Designing a minibinder against a TonB C-terminal domain-containing protein

The target is a TonB C-terminal domain-containing protein from Flavobacteriaceae.

Target sequence: MKKAISVICILLFCSCNYFEKQKIHATDELIQERLDSLDTSTIDKYPIFNKDCEQLDHDLTAEKYCFITSLSTYIGNSLFENKLVLENELDTTFQVAIEISDSGKVTIISFTIDAILKENIPQIEQLVQQSIDQLPEVQPALKKIQSGELVPVKTHFIIPIRVVAKVTDN

Starting binder sequence: MIKLFQIINEGFDPEEQKAVKKLIEEADEESDDDLTADEIYDIIQEYAKENGLSTDVKIITVEFDDDDNPRILLFIPKKN

Predicted complex (target, then binder):
Amino acid sequence: MKKAISVICILLFCSCNYFEKQKIHATDELIQERLDSLDTSTIDKYPIFNKDCEQLDHDLTAEKYCFITSLSTYIGNSLFENKLVLENELDTTFQVAIEISDSGKVTIISFTIDAILKENIPQIEQLVQQSIDQLPEVQPALKKIQSGELVPVKTHFIIPIRVVAKVTDN
Amino acid sequence: MIKLFQIINEGFDPEEQKAVKKLIEEADEESDDDLTADEIYDIIQEYAKENGLSTDVKIITVEFDDDDNPRILLFIPKKN
């Protein structure tokens, strides 16, 4: 009787260890799936600022074009609405690095701006920041994970912007 | 080399924007070199003049290189 009870207790100990191992393995599988879903090297849907871009499902190239066109509108409107008029000839390109979070929050990470542009438009960073602040509700990029589910993912974009001074007629 | 332009302006309706985009694409196809910013600007301005539209328009376009990398092109007014 006492030796049989001892054997049963040893078997129960083995069951507890086995349960813990299964729990650990299940946790590792969930972590691996989340890590796969955070891979931003490829995306299945671009971020959306404009309702007109929502109709482009299953055409990633058209979504890309709609995304950059929408973004260009917001940036251009900030410069034009502020009645920016240049004193000098200018034809130069600057870069804006942006992050779009998995919740659709847009953050400017950095600017790459040469001295000539900064001298001609000292407020350029502020104007671009204003355009980002005026974005409507942003839908984040989506990536299809191994289960087939689309999940929001963080993205980074480097946007080159060429600024050309032009004398308008009259 | 293929350039995709989007013309965004307050004085052009969607059909006018499509027409100007087509003119720019045709000019780019006929040229051995990429269109310059001046050539793009002049095509837009000439279309506006020929069609009785305002030439004081906000001009925003998007260019793509051979690797499909985008660049935003903005024309900003300059004093004479």
């Amino acid at each position: 009787m006492k030796k049989a009870i001892s054997v049963i207790c040893i078997l129960l100990f083995c069951s507890c260890n086995y349960f813990e191992k299964q729990k650990i393995h299940a946790t590792d599988e969930l972590i691996q799936e989340r890590l796969d879903s955070l891979d931003t090297s490829t995306i299945d849907k671009y971020p959306i600022f404009n309702k007109d871009c929502e109709q482009l499902d299953h055409d990633l190239t058209a979504e890309k074009y709609c995304f950059i066109t929408s973004l260009s509108t917001y940036i251009g409107n900030s410069l034009f609405e502020n009645k920016l008029v240049l004193e000098n000839e200018l034809d130069t390109t600057f870069q804006v690095a942006i992050e779009i979070s998995d919740s659709g929050k847009v953050t400017i990470i950095s600017f790459t701006i040469d001295a000539i542009l900064k001298e001609n438009i000292p407020q350029i960073e502020q104007l671009v920041q204003q355009s980002i602040d005026q974005l409507p509700e942003v839908q984040p990029a989506l990536k299809k994970i191994q289960s087939g589910e689309l999940v929001p993912v963080k993205t980074h974009f480097i946007i080159p912007i060429r600024v050309v001074a032009k004398v308008t007629d009259n | 080399m293929i350039k995709l332009f989007q013309i965004i302006n307050e004085g052009f309706d969607p059909e006018e924007q499509k027409a100007v985009k087509k003119l720019i694409e045709e000019a780019d196809e006929e040229s051995d070199d990429d269109l310059t910013a001046d050539e793009i600007y002049d095509i837009i301005q000439e279309y506006a003049k020929e069609n009785g539209l305002s030439t004081d328009v906000k001009i925003i376009t998007v260019e793509f290189d051979d690797d499909d990398n985008p660049r935003i092109l903005l024309f900003i007014p300059k004093k004479n």

Every structure and outcome described here is a computer prediction, and none is a measurement.

In the first trial we change the binder's Asp38 to Ala and Arg71 to Asn. Asp38, on the second helix, forms a salt bridge with the target's Lys166, while Arg71, on the third strand, lies against target Pro160 and Arg162. By the model, the variant is far less likely to bind than the starting design, which we keep. No reliable pose emerges. Losing the salt bridge may matter, but either substitution could be responsible.

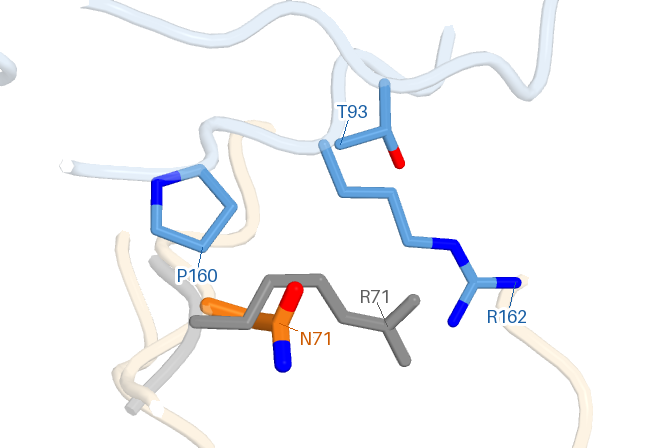
Arg71 to Asn, with the old side chain in gray, the new one in orange, and target Thr93, Pro160 and Arg162 in blue. Here and below, any dashes link polar atoms that lie close in one sampled model; only those that persist from model to model count as bonds in the text.

Trial two changes Arg71 to Leu and, further along that strand, Phe75 to Ile. The phenylalanine rests on target Val164 and Lys166. The model finds this version less likely to bind, so we set it aside. Leu71 keeps target Pro160 and Ile75 keeps target Lys166, but their other contacts go. Perhaps the lost packing outweighs any relief from separating two positive charges.

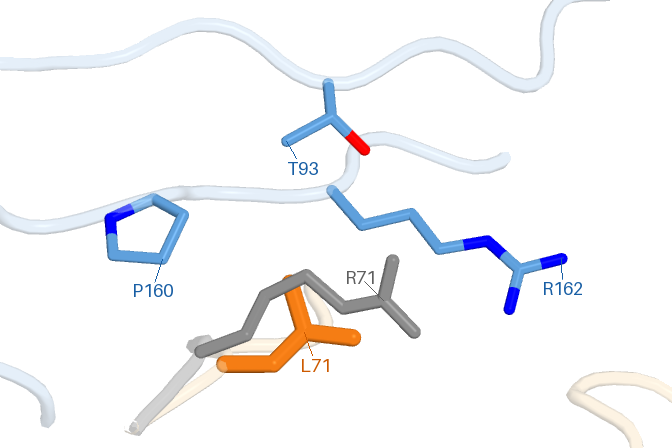
Arg71 to Leu, beside target Pro160 and Arg162.

Trial three makes a substitution on each strand: Gln6 to Glu, Glu63 to Asp and Leu74 to Tyr. Gln6 touches target Thr69, Glu63 grazes target Arg162, and Leu74 sits on target Ile161 while its backbone pairs with that target strand. Binding is far less likely, by the model, and we keep none of them. The binder cannot be placed with confidence. One guess is that tyrosine is too bulky for position 74.

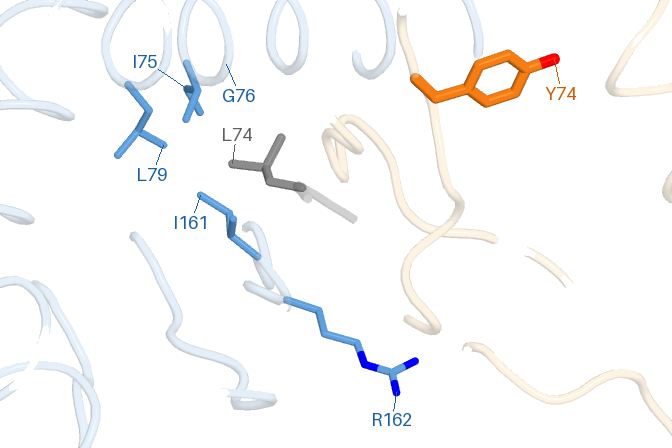
Leu74 to Tyr, overlaid on the earlier pose among target Ile75, Leu79 and Ile161.

Next come Ile60 to Leu, Pro70 to Asn and Ile72 to Asp. From the second strand, Ile60 meets Ser72, Gly76 and Phe80 on the target's helix. Pro70 touches target Ile68, and Ile72 nestles among target Ile68, Ser72, Ile159 and Ile161. The model rates this design far less likely to bind than the start and gives it no dependable pose. Burying a charge among isoleucines is a plausible cause, though the trial doesn't isolate it.

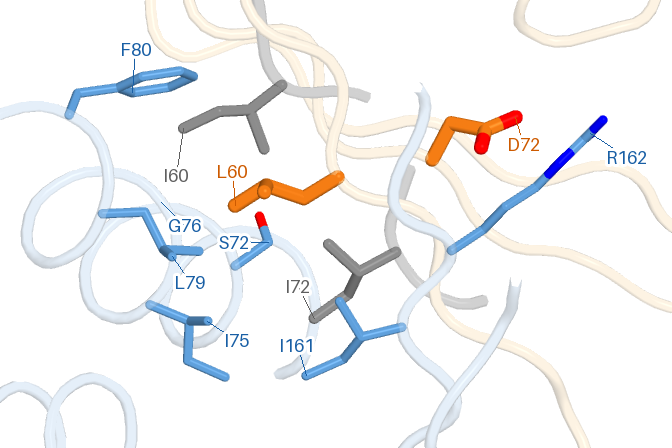
Ile72 to Asp and Ile60 to Leu, overlaid on the earlier pose near target Ser72, Phe80 and Ile161.

Trial five pairs Ile60 to Met, facing that same helix, with Asp68 to Val on the third strand. Asp68 makes a salt bridge with target Lys64 and a hydrogen bond with target Tyr65. The result is far less likely to bind, by the model, so the starting design stands. We have no trustworthy complex to inspect, but valine cannot supply those polar side-chain interactions, and methionine may fit the helix poorly.

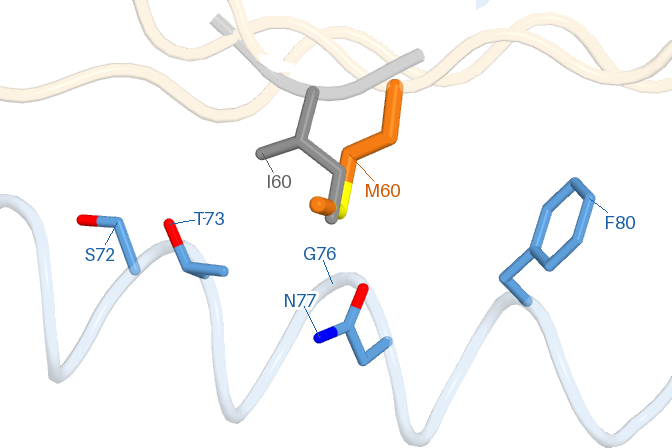
Ile60 to Met, facing target Ser72, Gly76 and Phe80.

In trial six we change Asp38 to Gln, Arg71 to Phe and Ile72 to Leu, altering the partners of the target's Lys166, Pro160 and isoleucine cluster respectively. The model makes binding far less likely, and we discard all three. Gln38 offers target Lys166 a hydrogen bond in place of the salt bridge, and Phe71 stays on target Pro160. Leu72 preserves the backbone pairing but loses target Ile68 and Ile159, suggesting that shape matters here as well as hydrophobicity.

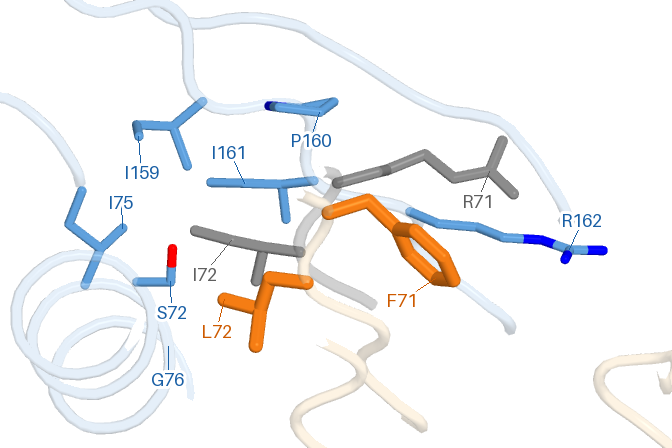
Ile72 to Leu and Arg71 to Phe, with target Ser72, Ile159, Pro160 and Ile161.

Trial seven takes Leu4 to Phe, Leu73 to Thr and Leu74 to Ile. Leu4, on the first strand, touches target Tyr65; Leu73 lies on target Arg162 and Val164; and Leu74 meets target Ile161. By the model, this design is far more likely to bind, and with all three substitutions it becomes the best design so far. Phe4 adds target Thr69, and Ile74 reaches target Leu79 and Phe80. The binder's Thr73 retains only target Arg162, which gains a salt bridge from Asp38. Fuller packing against the target's helix may explain the gain, but we cannot credit any one substitution.

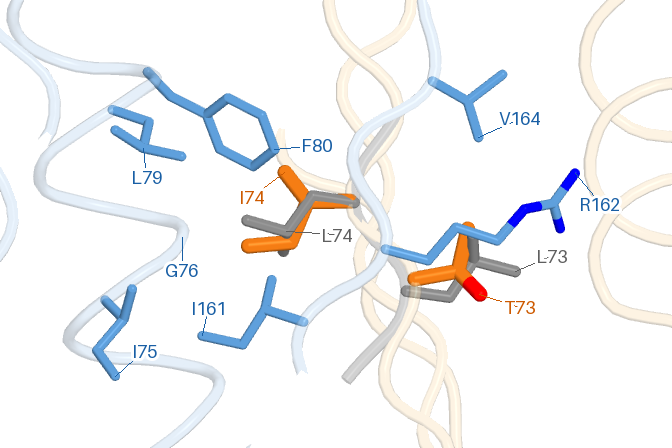
Leu74 to Ile and Leu73 to Thr, among target Leu79, Phe80, Ile161 and Arg162.

On that background, trial eight changes Asp38 to Ser and Ile60 to Val. Asp38 now bridges target Arg162 and Lys166, and Ile60 covers target Ser72, Thr73, Gly76 and Phe80. The variant is less likely to bind, by the model, and is dropped. Ser38 hardly reaches target Lys166, while Val60 lets go of target Thr73 and Gly76. Both lost charge pairing and thinner packing could contribute.

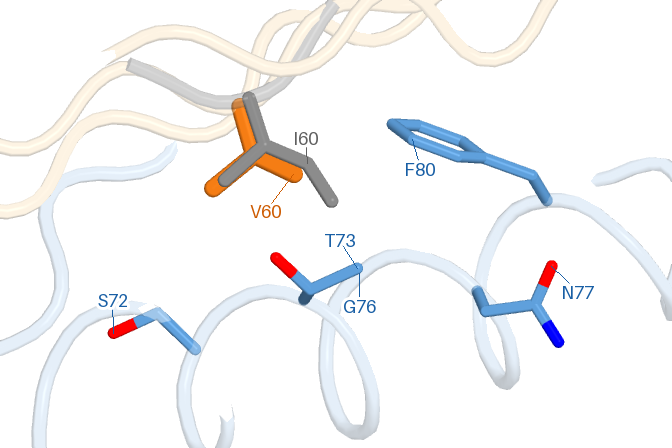
Ile60 to Val, opposite target Ser72, Thr73, Gly76 and Phe80.

Trial nine changes Ile8 to Phe and Lys58 to Leu, on the first and second strands. Both old residues lean on target Phe80. The model judges the result more likely to bind, making it the new best design so far. Phe8 spreads across target Gly76, Asn77 and Phe80, and Leu58 settles on target Leu79. A flat ring can cover the surface that glycine leaves open, and leucine suits a hydrophobic neighbour, so either may help.

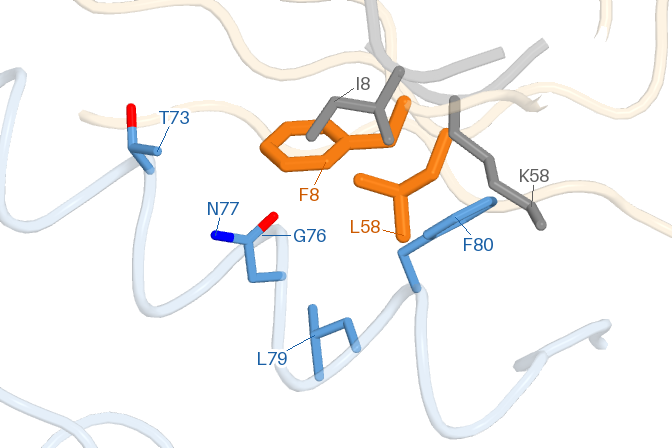
Ile8 to Phe and Lys58 to Leu, against target Gly76, Asn77, Leu79 and Phe80.

Trial ten brings Tyr41 to Trp and Asp56 to Asn. Tyr41, on the second helix, lies against target Lys166, whereas Asp56 sits in a loop with no lasting target contact. By the model, binding is about as likely as before, and neither is adopted. Trp41 extends to target Thr168, which Asn56 just brushes. These peripheral contacts seem to add little.

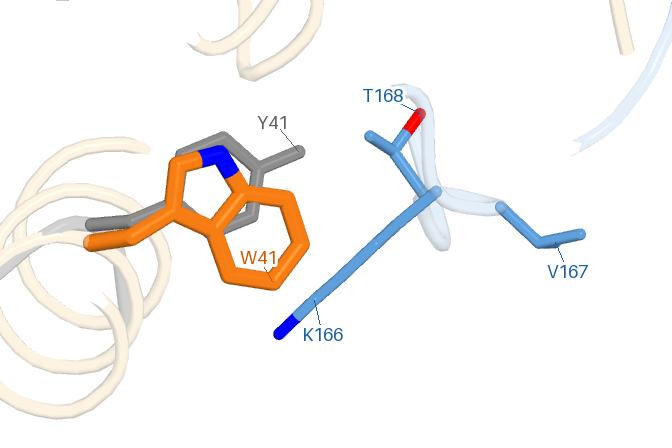
Tyr41 to Trp, beside target Lys166, Val167 and Thr168.

Trial eleven combines Tyr41 to Trp, next to target Lys166, with Val20 to Ala and Gln45 to Met. Val20, in the first helix, has no regular target partner, and Gln45 skims target Thr168. This combination is less likely to bind than the best design so far, by the model. Trp41 again adds target Thr168, while neither Ala20 nor Met45 holds a target contact. Since tryptophan is tolerated in trial ten, suspicion falls on its companions, though the contacts give no clear explanation.

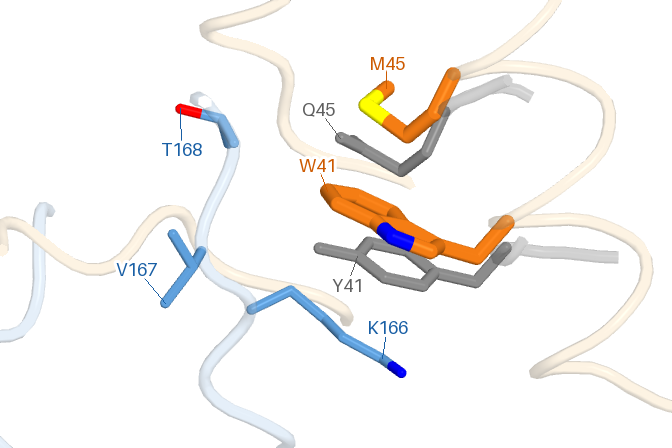
Tyr41 to Trp and Gln45 to Met, near target Lys166 and Thr168.

In trial twelve, Tyr41 to Trp comes with Ile2 to Glu, at a first-strand position that has no persistent target contact. The model calls this less likely to bind, and we leave it behind. Trp41 behaves as before. Glu2 gains a backbone hydrogen bond with target Tyr65, but the binder's Lys3 and Asp68 lose their hold on that tyrosine, which may be a poor exchange.

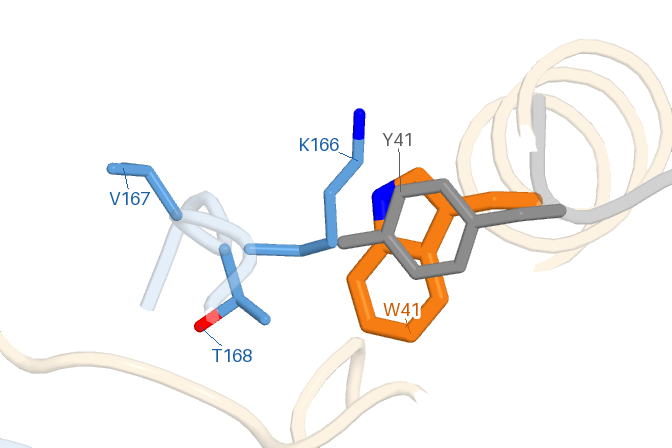
Tyr41 to Trp, alongside target Lys166, Val167 and Thr168.

Trial thirteen returns Phe8 to Ile, over target Gly76, Asn77 and Phe80, and changes Ile72 to Asn in the target's isoleucine cluster. Binding becomes less likely, by the model, so both original residues stay. Ile8 keeps the ring's partners. Asn72 forms hydrogen bonds with the target's Ser72 and Pro160 backbone but gives up target Ile68 and Ile159. Polar bonds probably fail to repay that packing, although the reversion at position 8 may also cost something.

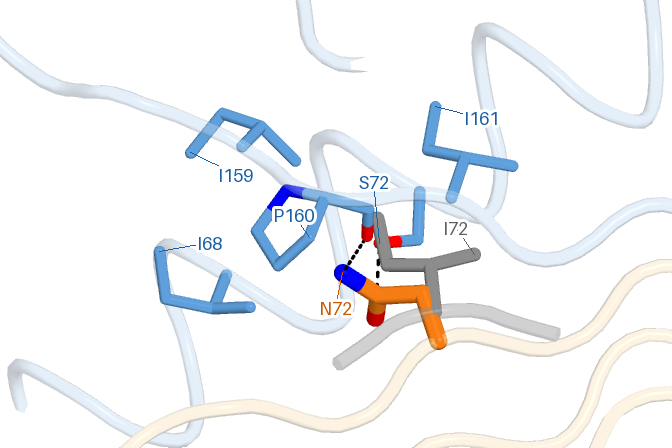
Ile72 to Asn, among target Ile68, Ser72, Ile159, Pro160 and Ile161.

Now we try Ile60 to Asn, Phe75 to Tyr and Lys78 to Leu. Ile60 currently touches target Ser72 and Gly76, Phe75 touches target Val164, and Lys78, in the binder's tail, lies along target Glu87, Asn88, Glu89 and Val167. By the model, the variant is less likely to bind, and we pass over it. Asn60 trades packing for hydrogen bonds with target Ser72, Tyr75 stays on target Val164, and Leu78 adds target Leu86 and Lys166. The polar residue at position 60 looks the likeliest liability.

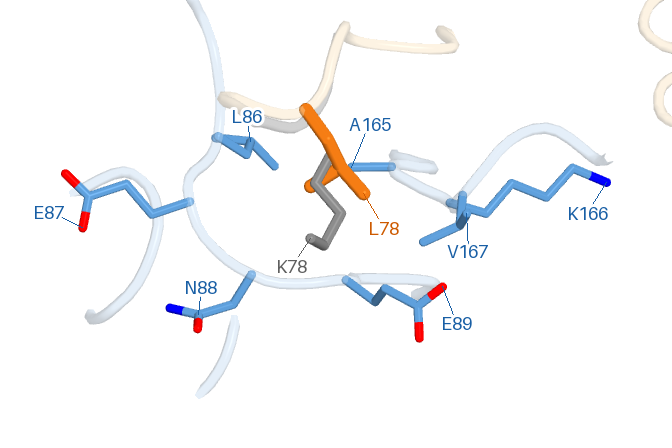
Lys78 to Leu, with target Leu86, Glu87, Glu89 and Lys166.

Trial fifteen joins Lys78 to Leu, beside that acidic target loop, with Asp56 to Asn, where the aspartate has no stable target partner. The model finds it about equally likely to bind, so the best design so far is unchanged. Leu78 makes the same added contacts, and Asn56 makes none that last. The lysine's charge appears dispensable, which points to the other substitutions in trial fourteen.

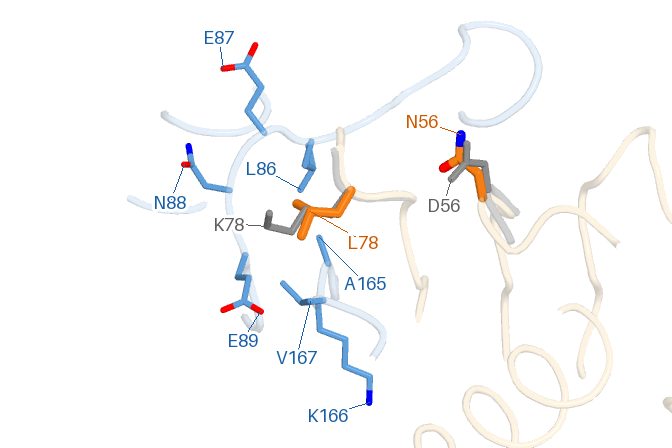
Lys78 to Leu and Asp56 to Asn, with target Leu86, Glu89, Lys166 and Val167.

Trial sixteen takes Tyr41 to Trp, at target Lys166, and Arg71 to Leu, where the arginine sits near the similarly charged target Arg162. Binding is about as likely as before, by the model, and neither carries forward. Trp41 adds target Thr168, and Leu71 meets target Pro160. Removing the apparent repulsion seems to buy little. Leucine's acceptability here also hints that Phe75 to Ile is the problem in trial two, though the backgrounds differ.

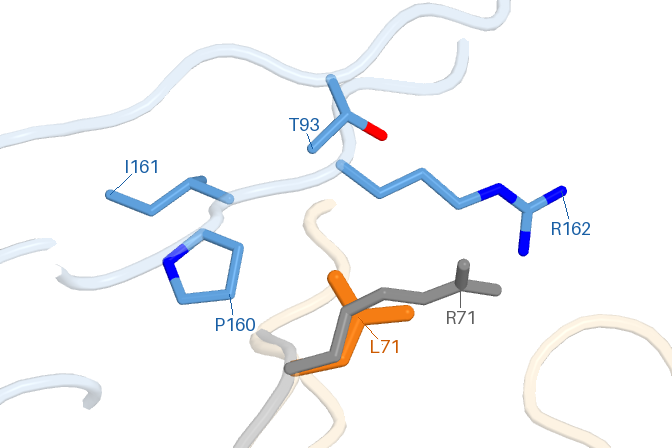
Arg71 to Leu, near target Pro160, Ile161 and Arg162.

Trial seventeen changes Phe8 to Arg, Phe64 to Leu and Ile74 to Val. Phe8 covers target Gly76, Asn77 and Phe80; Phe64, on the second strand, meets target Tyr65 and Ile68; and Ile74 spans target Leu79 and Ile161. The model rates the variant less likely to bind. Arg8 forms hydrogen bonds with the target's Asn77 and Thr73 backbone but leaves Gly76. Leu64 loses target Ile68, and Val74 loses target Ile161. Reduced hydrophobic packing is a reasonable explanation.

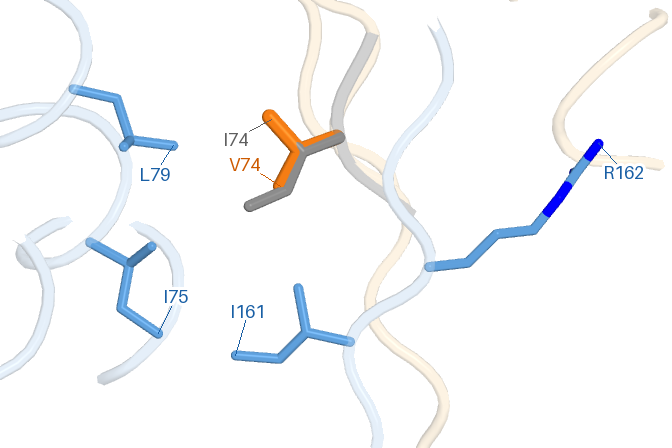
Ile74 to Val, among target Ile75, Leu79 and Ile161.

The best design overall is therefore the one from trial nine, carrying Leu4 to Phe, Ile8 to Phe, Lys58 to Leu, Leu73 to Thr and Leu74 to Ile. By the model, it is far more likely to bind than the start, and its interface is predicted with confidence.

Final binder sequence: MIKFFQIFNEGFDPEEQKAVKKLIEEADEESDDDLTADEIYDIIQEYAKENGLSTDVLIITVEFDDDDNPRITIFIPKKN

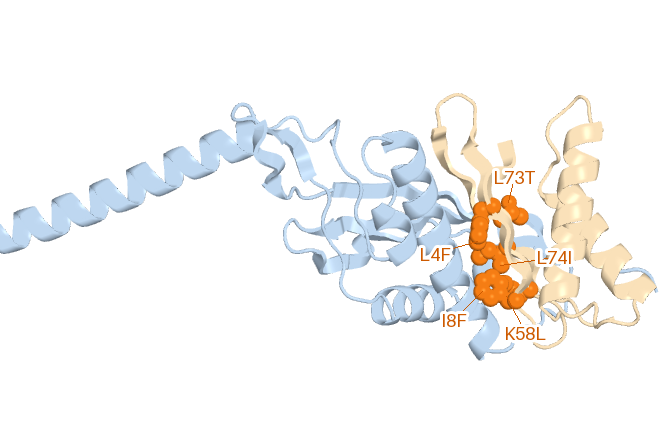
The whole final complex, with the target in pale blue, the binder in pale orange, and side chains that differ from the start as orange spheres.

So what does this target want? The predictions favor a binder whose third strand pairs with the target's backbone from Pro160 to Val164, with isoleucines at binder positions 72, 74 and 76 packing into the adjoining hydrophobic surface. Along the target's helix, they favor phenylalanines at binder positions 4, 8 and 64, leucine at 58 and isoleucine at 60. They also favor keeping the binder's Thr73 and Phe75, along with aspartates at 38, facing target Arg162 and Lys166, and at 68, beside target Lys64 and Tyr65. Binder positions 41, 56, 71 and 78 appear more forgiving.

Because the substitutions come in groups, each single-position preference is an inference. With that caution, the predictions argue against replacing the binder's Ile60 or Ile72, whether with polar residues or close hydrophobic relatives, against neutralizing Asp38, and against tyrosine or valine at position 74.